Substitutions in a minibinder against a YgjP-like metallopeptidase domain

The target was a bacterial YgjP-like metallopeptidase domain-containing protein.

Target sequence: MAWALRLRVNPKIIRVQEMRRKWGSCSSSGIVTLALDLMEQDDSFQDYVIVHELLHLRFPTHGKMFKALMTAHVPGWRKHDINR

Starting binder sequence: MNKHFKLAKKIYKPVPGEGLEAFKKSIINGFKELKKKGEPVTEEDIKPYFKDNPESYKLFKEALKEAQ

Co-folded model of the target and the binder:
Amino acid sequence: MAWALRLRVNPKIIRVQEMRRKWGSCSSSGIVTLALDLMEQDDSFQDYVIVHELLHLRFPTHGKMFKALMTAHVPGWRKHDINR
Amino acid sequence: MNKHFKLAKKIYKPVPGEGLEAFKKSIINGFKELKKKGEPVTEEDIKPYFKDNPESYKLFKEALKEAQ
């Protein structure tokens, strides 16, 4: 399942560009940005970053709702870090 | 976009998919896992995100009830 459909979110724009501090970001206006070199990382880490940013479209903070959905869709997600 | 098509495919590429019931089951499981870790979700955690979406609110409330 494509992640946007699976999580039932609707990003306005997906951008891929150079990012030095984070692997991804999500703006309050619905723009999801992914680091250019994320495509060189393994599939599980790509999924982690994508799900992390897509969930911010609905849950802006890392509160319990964000954590619940991350746990459900990316088991073991706490081992990963969005920061570089 | 052309040279980063692989990442876009993970987001938008249709695959054999999960329906609404599978999404609800995933929410139930996530709520149960947080409860096991001492971080139980409450209705007050859910309410702010669904002010304008009563169908989603109902779905998450039902998932919360089943996760008890």

All structures and effects on binding described here were computed, and none was measured experimentally.

1. The substitution G19S, in the loop before the binder's second helix, was predicted to be neutral. G19 had only grazed target R8, and serine made no stable contact. Elsewhere, binder K10 gained a hydrogen bond to target Q46, while binder V15 lost its contact with target M1 and binder S26 its hydrogen bond to target H73. The starting design remained the template, the best design so far, on which the next step was built.

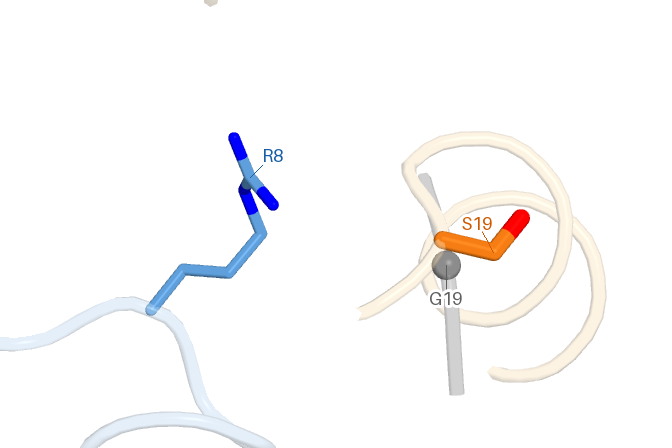
G19S near target R8, with the old side chain in gray, the new one in orange and target residues in blue. Only one of the repeated predictions is pictured each time, with dashes for its possible hydrogen bonds; only those that persist from model to model count as bonds in the text.

2. With P14G, earlier in the same loop, predicted affinity rose. Proline had made no lasting contact, whereas glycine lightly touched target M1 and A2, although binder V15 no longer rested against M1. Removing the proline ring frees the backbone, which may have helped the loop settle along the target's N-terminus. P14G was carried forward in the new template.

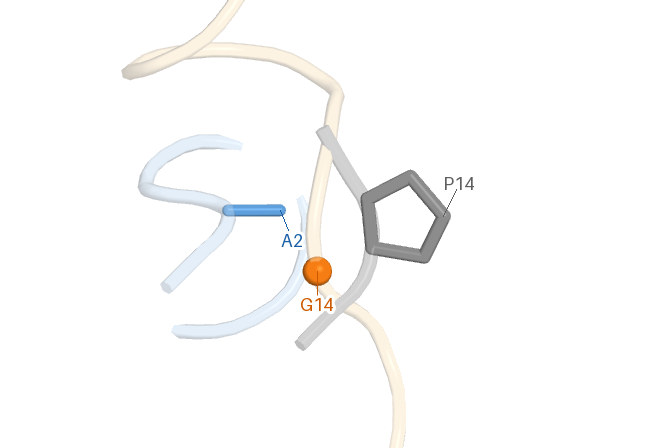
P14G in the binder loop, beside target A2.

3. F50Y, in the loop after the third helix, left computed binding essentially unchanged. Phenylalanine had lain against target F59, but tyrosine found no steady partner, and binder Y49 lost contact with target P60. New packing between binder I27 and target L69 may have offset these losses. The template was kept.

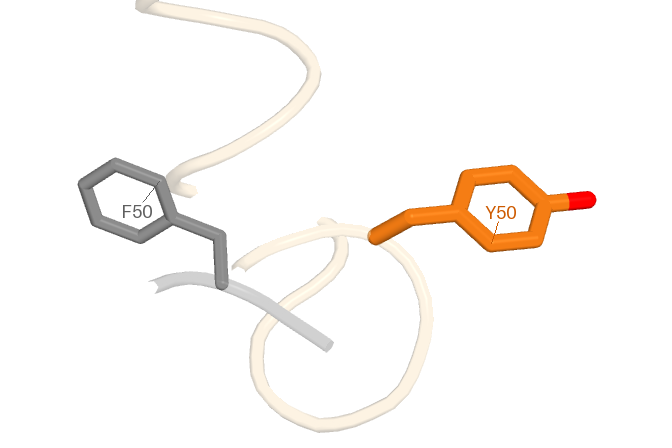
F50Y, with the old binder overlaid on the new pose and no target residue near enough to draw.

4. In the fourth helix, L59F made little difference to predicted affinity. Neither leucine nor phenylalanine engaged the target consistently, so the larger ring presumably had little to contribute. Binder I27 gained contact with target L69, while binder S26 lost its hydrogen bond to target H73 and binder F60 its contact with target F59. The substitution was not retained.

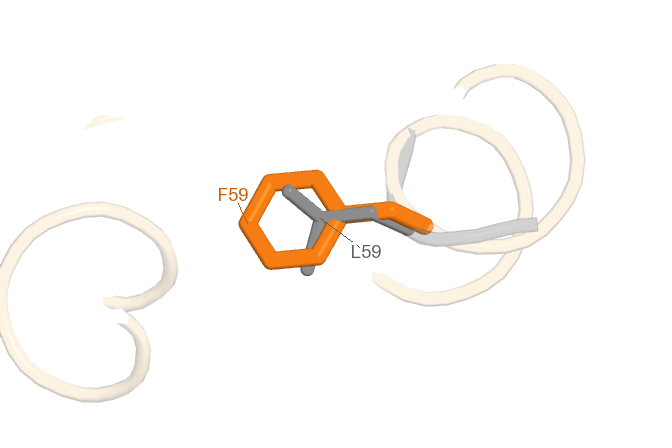
L59F in the binder, with no target residue close enough to be shown.

5. Predicted affinity fell with K13G, next to the glycine introduced in step 2. The backbone of K13 had been hydrogen-bonded to that of target A2, whereas glycine only brushed this residue. Binder Y12 gained a hydrogen bond to the backbone of target P11, and binder P16 met target L5, but these apparently did not make up for the lost pairing. The template was unchanged.

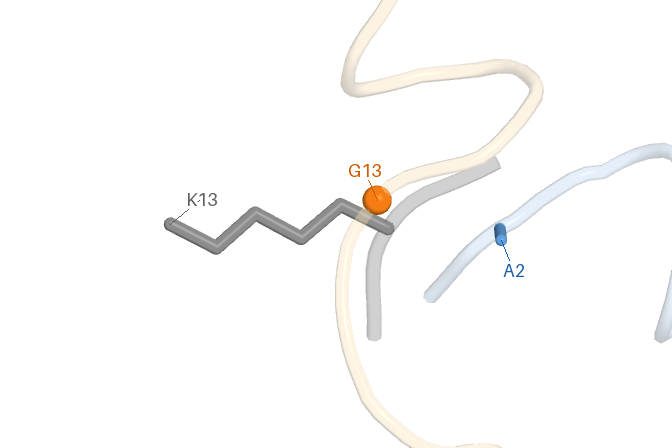
K13G, shown with target A2.

6. H4K in the first helix and I27V in the second were introduced together, and computed binding went up. H4 had touched target V16 and L36, while K4 retained L36 alone. Valine, like the larger isoleucine, made only marginal contact with target L69. These contacts did not explain the gain, and neither substitution could be credited separately. Both entered the template alongside P14G.

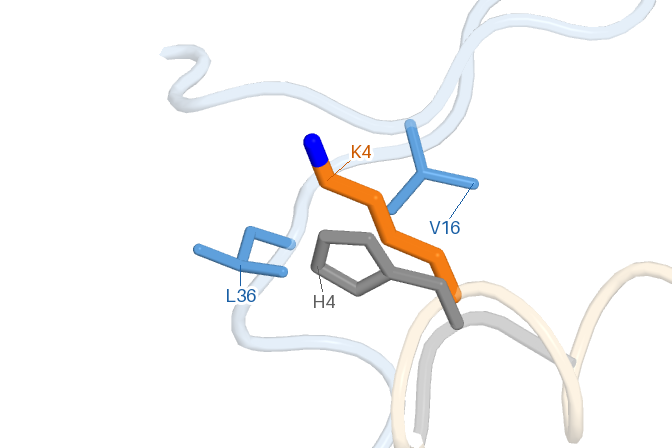
H4K, shown with target V16 and L36.

7. The predicted effect of G30Q, in the second helix, was strongly negative. Glycine had sat in glancing contact with target A68 and A72, and with glutamine the complex could not be modelled with confidence. Glycine and alanine allow helices to approach closely, so a long side chain probably had no room here. G30 was retained.

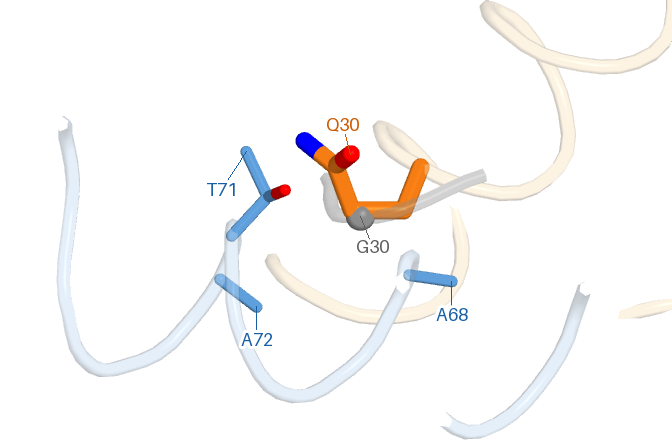
G30Q, with target A68, T71 and A72.

8. L7N, in the first helix, gave lower predicted affinity. Leucine had nestled among target V16, L34, L38, M39 and Q46, a largely hydrophobic patch with which asparagine kept only faint contact. Binder K10 also lost its salt bridge to target D43, and binder Y12 its contact with target P11. A polar amide was probably a poor replacement for leucine in such surroundings, and the template kept L7.

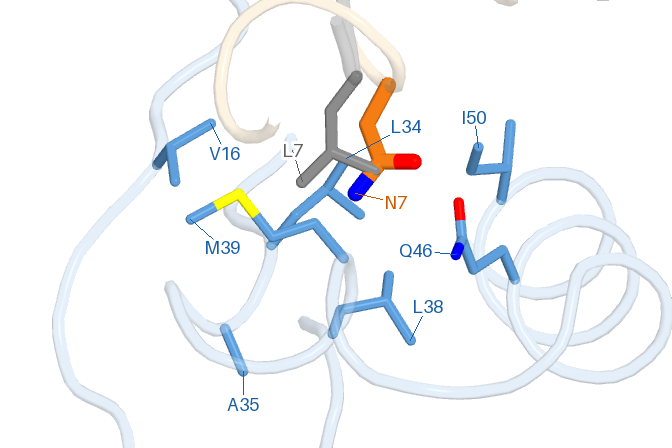
L7N among target residues including V16, L34, L38, M39, Q46 and I50.

9. When F23A was made in the second helix, computed binding went down. The phenyl ring had spanned target L7, R8 and L69, whereas alanine contacted target R6 instead. Binder S26 also let go of target H73, and binder K10 of target Q46. New hydrogen bonds, from binder Y49 to target R58 and from binder S56 to target R8, seemingly could not replace the broad nonpolar contact. The substitution was discarded.

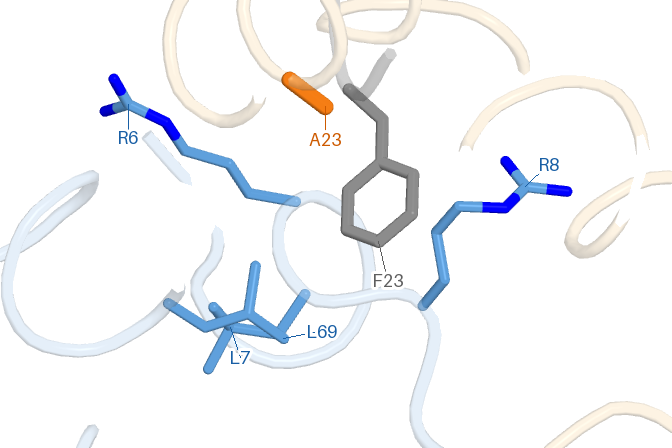
F23A, with target R6, L7, R8 and L69.

10. D45K, a charge reversal in the third helix, was predicted to be highly deleterious. Aspartate had rested against target K64 and formed a salt bridge with it, and the lysine variant yielded no reliable binding pose. The likely reason was that an attraction had been replaced by repulsion between lysines. The template kept D45.

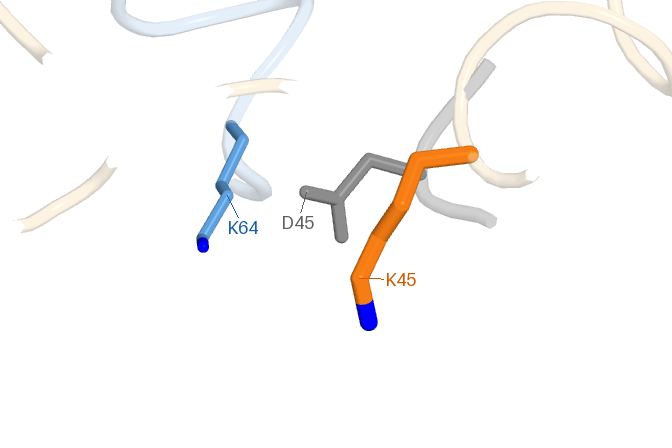
D45K, shown with target K64.

11. With E33F in the second helix, predicted affinity fell sharply. Both side chains lay against target T71, so the local contact did not account for the fall. Elsewhere, binder E39 lost its salt bridge to target R78 and binder D45 its packing against target K64, although binder K37 also moved clear of the like-charged R78. The bulky ring may have disturbed this charged part of the interface. E33 stayed in the template.

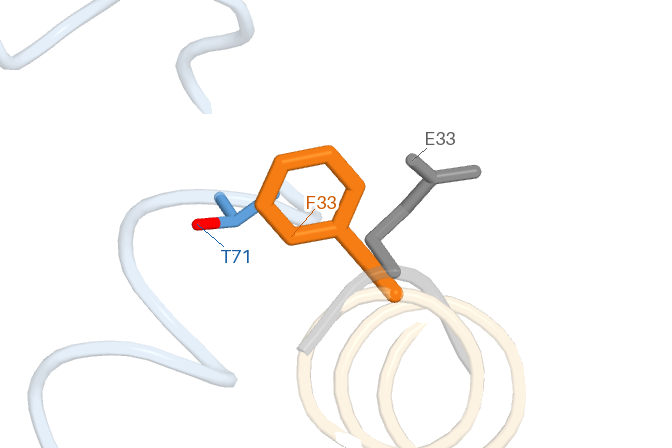
E33F beside target T71.

12. F60N, in the fourth helix, had a negative predicted effect. Phenylalanine had pressed against target M65, which asparagine scarcely reached. Binder I46 also lost contact with M65, while binder F50 gained it and binder I11 met target L54. The nonpolar methionine was probably better served by an aromatic ring than by a small amide, and the template was left as it was.

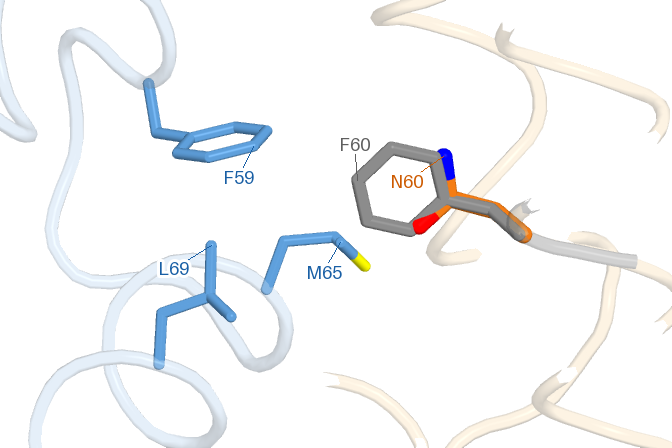
F60N, with target F59, M65 and L69.

13. At the same position, F60L lowered predicted affinity. Leucine preserved the contact with target M65, and the only loss was between binder K4 and target L36, so the contacts offered no clear explanation. Together with step 12, the result suggested that hydrophobicity alone was insufficient and that the size or aromatic face of phenylalanine mattered. F60 was retained.

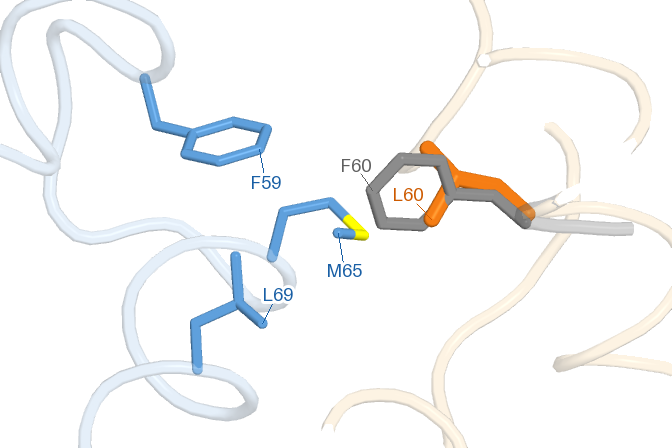
F60L, with target F59, M65 and L69.

14. K13G was applied to the template that now carried H4K and I27V, and predicted affinity was higher. In contrast to step 5, glycine kept the backbone hydrogen bond that lysine had made with target A2, although binder I11 lost its backbone bond to target W3. The opposite outcomes suggested that glycine helped only when the pairing with A2 survived, though the contacts did not show why it surpassed lysine. K13G joined the template.

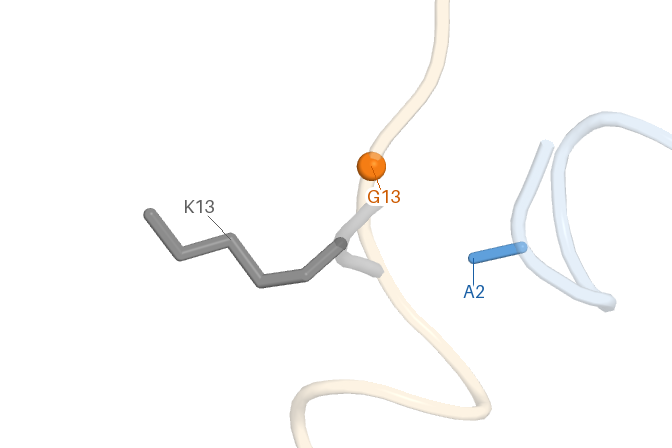
K13G in the binder loop, next to target A2.

15. Computed binding held about level with L34M in the binder's second helix. Methionine covered target K64, K67 and A68 just as leucine had, and binder F23 gained contact with target H73. Either nonpolar side chain appeared to suit a surface formed by alanine and the hydrocarbon portions of lysines. The template kept leucine.

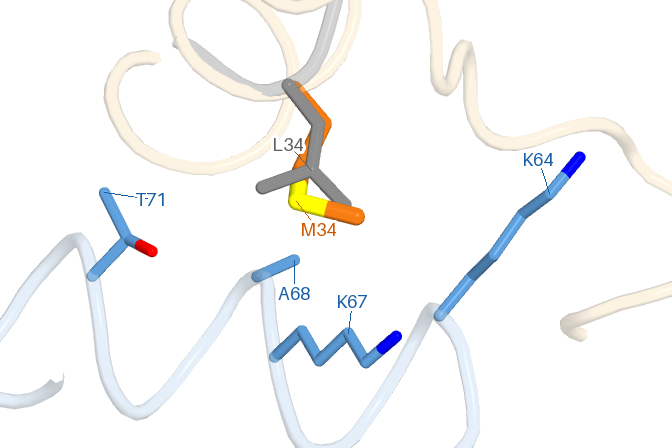
Binder L34M, with target K64, K67, A68 and T71.

16. G30Q was introduced into the current template, and computed binding went down steeply. As in step 7, glycine had skimmed target A68 and A72, and the glutamine variant could not be placed on the target with confidence. The apparent lack of space between the helices had thus persisted after the loop substitution, and G30 was kept.

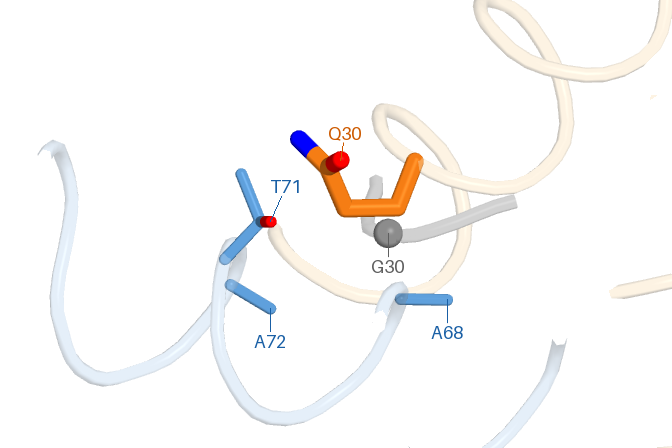
G30Q in the second helix, shown with target A68, T71 and A72.

17. On this template, G19S was predicted to be deleterious. Glycine had made slight contact with target M1 and R8, while serine held on to neither, and binder K10 again gained a hydrogen bond to target Q46. The contacts did not explain the difference from the neutral result of step 1, although the altered loop may have depended more on glycine's backbone freedom. The substitution was not adopted.

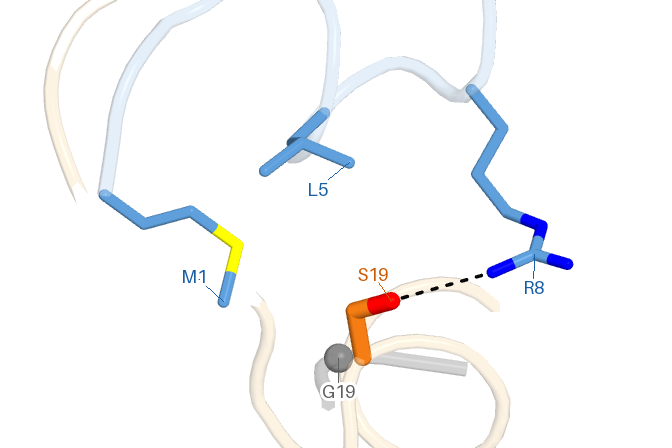
G19S, with target M1, L5 and R8.

18. F50Y, made on the same template, had a neutral predicted effect. This time tyrosine preserved the contacts of phenylalanine, with target R58 and F59, and added a hydrogen bond to R58. Such a bond may yield little when both partners must give up bonds to water to form it. The template was unchanged.

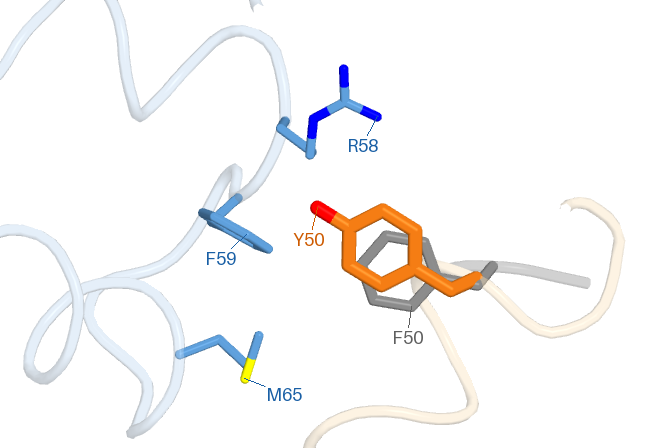
F50Y, with target R58, F59 and M65.

19. With F31W, in the second helix, predicted affinity was much lower. Phenylalanine had fitted against target M65 and A68, whereas tryptophan gave no trustworthy model of the complex. The larger indole ring probably could not be accommodated beside the close helix contact at binder G30. F31 was retained.

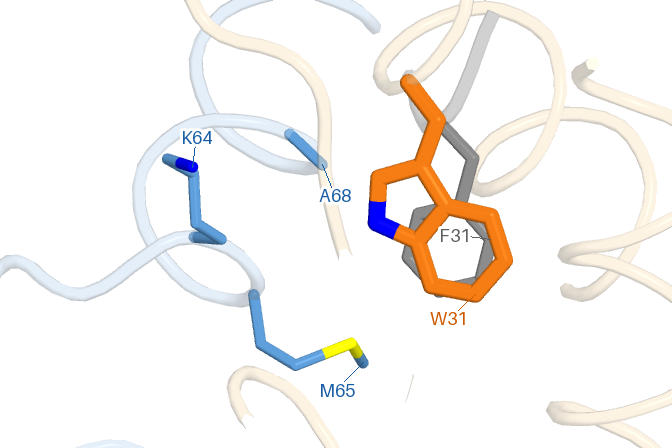
F31W, with target K64, M65 and A68.

The best design overall was the template established in step 14, which carried H4K, K13G, P14G and I27V. Its predicted affinity was far higher than that of the starting design, and its interface was modelled with confidence.

Final binder sequence: MNKKFKLAKKIYGGVPGEGLEAFKKSVINGFKELKKKGEPVTEEDIKPYFKDNPESYKLFKEALKEAQ

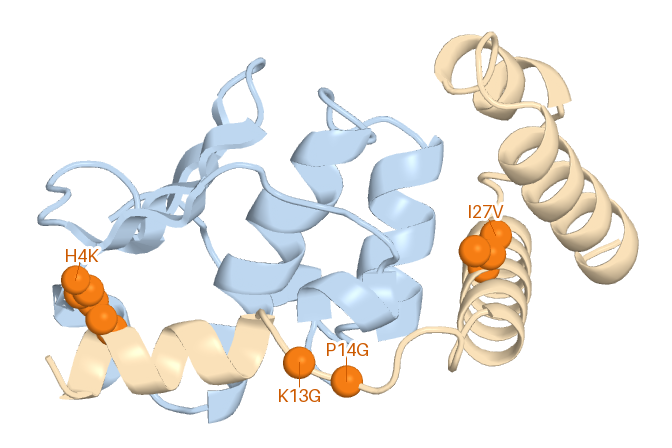
The whole final complex, with the target in pale blue, the binder in pale orange and the side chains that differ from the start as orange spheres.

Taken together, the predictions favored a binder that combined hydrophobic anchors with backbone pairing along the target's N-terminus. In the final model, binder K10, I11 and G13 formed backbone hydrogen bonds with target W3, A4 and A2, respectively. Glycine was preferred to proline at binder position 14, and to lysine at position 13 in the template where the bond to A2 was preserved. Nearby, nonpolar binder L7 covered target V16, M39 and Q46, and binder K10 formed salt bridges with target D43 and D47. Binder K4 and V27, favored as a pair, ended up against target V16 and L69, respectively.

Across the rest of the interface, the predictions favored phenylalanine at binder position 23, against target L7, R8 and L69, and at positions 31 and 60, around target M65. They also favored glycine at binder position 30, glutamate at 33 beside target T71, and aspartate at 45 opposite target K64. Methionine at binder position 34, tyrosine at 50 and phenylalanine at 59 were tolerated without predicted benefit. The binder changes they disfavored were polar amides at 7 and 60, smaller side chains at 23 and 60, added bulk at 30 and 31, an aromatic ring at 33, a positive charge at 45 and, in the final template, serine at 19.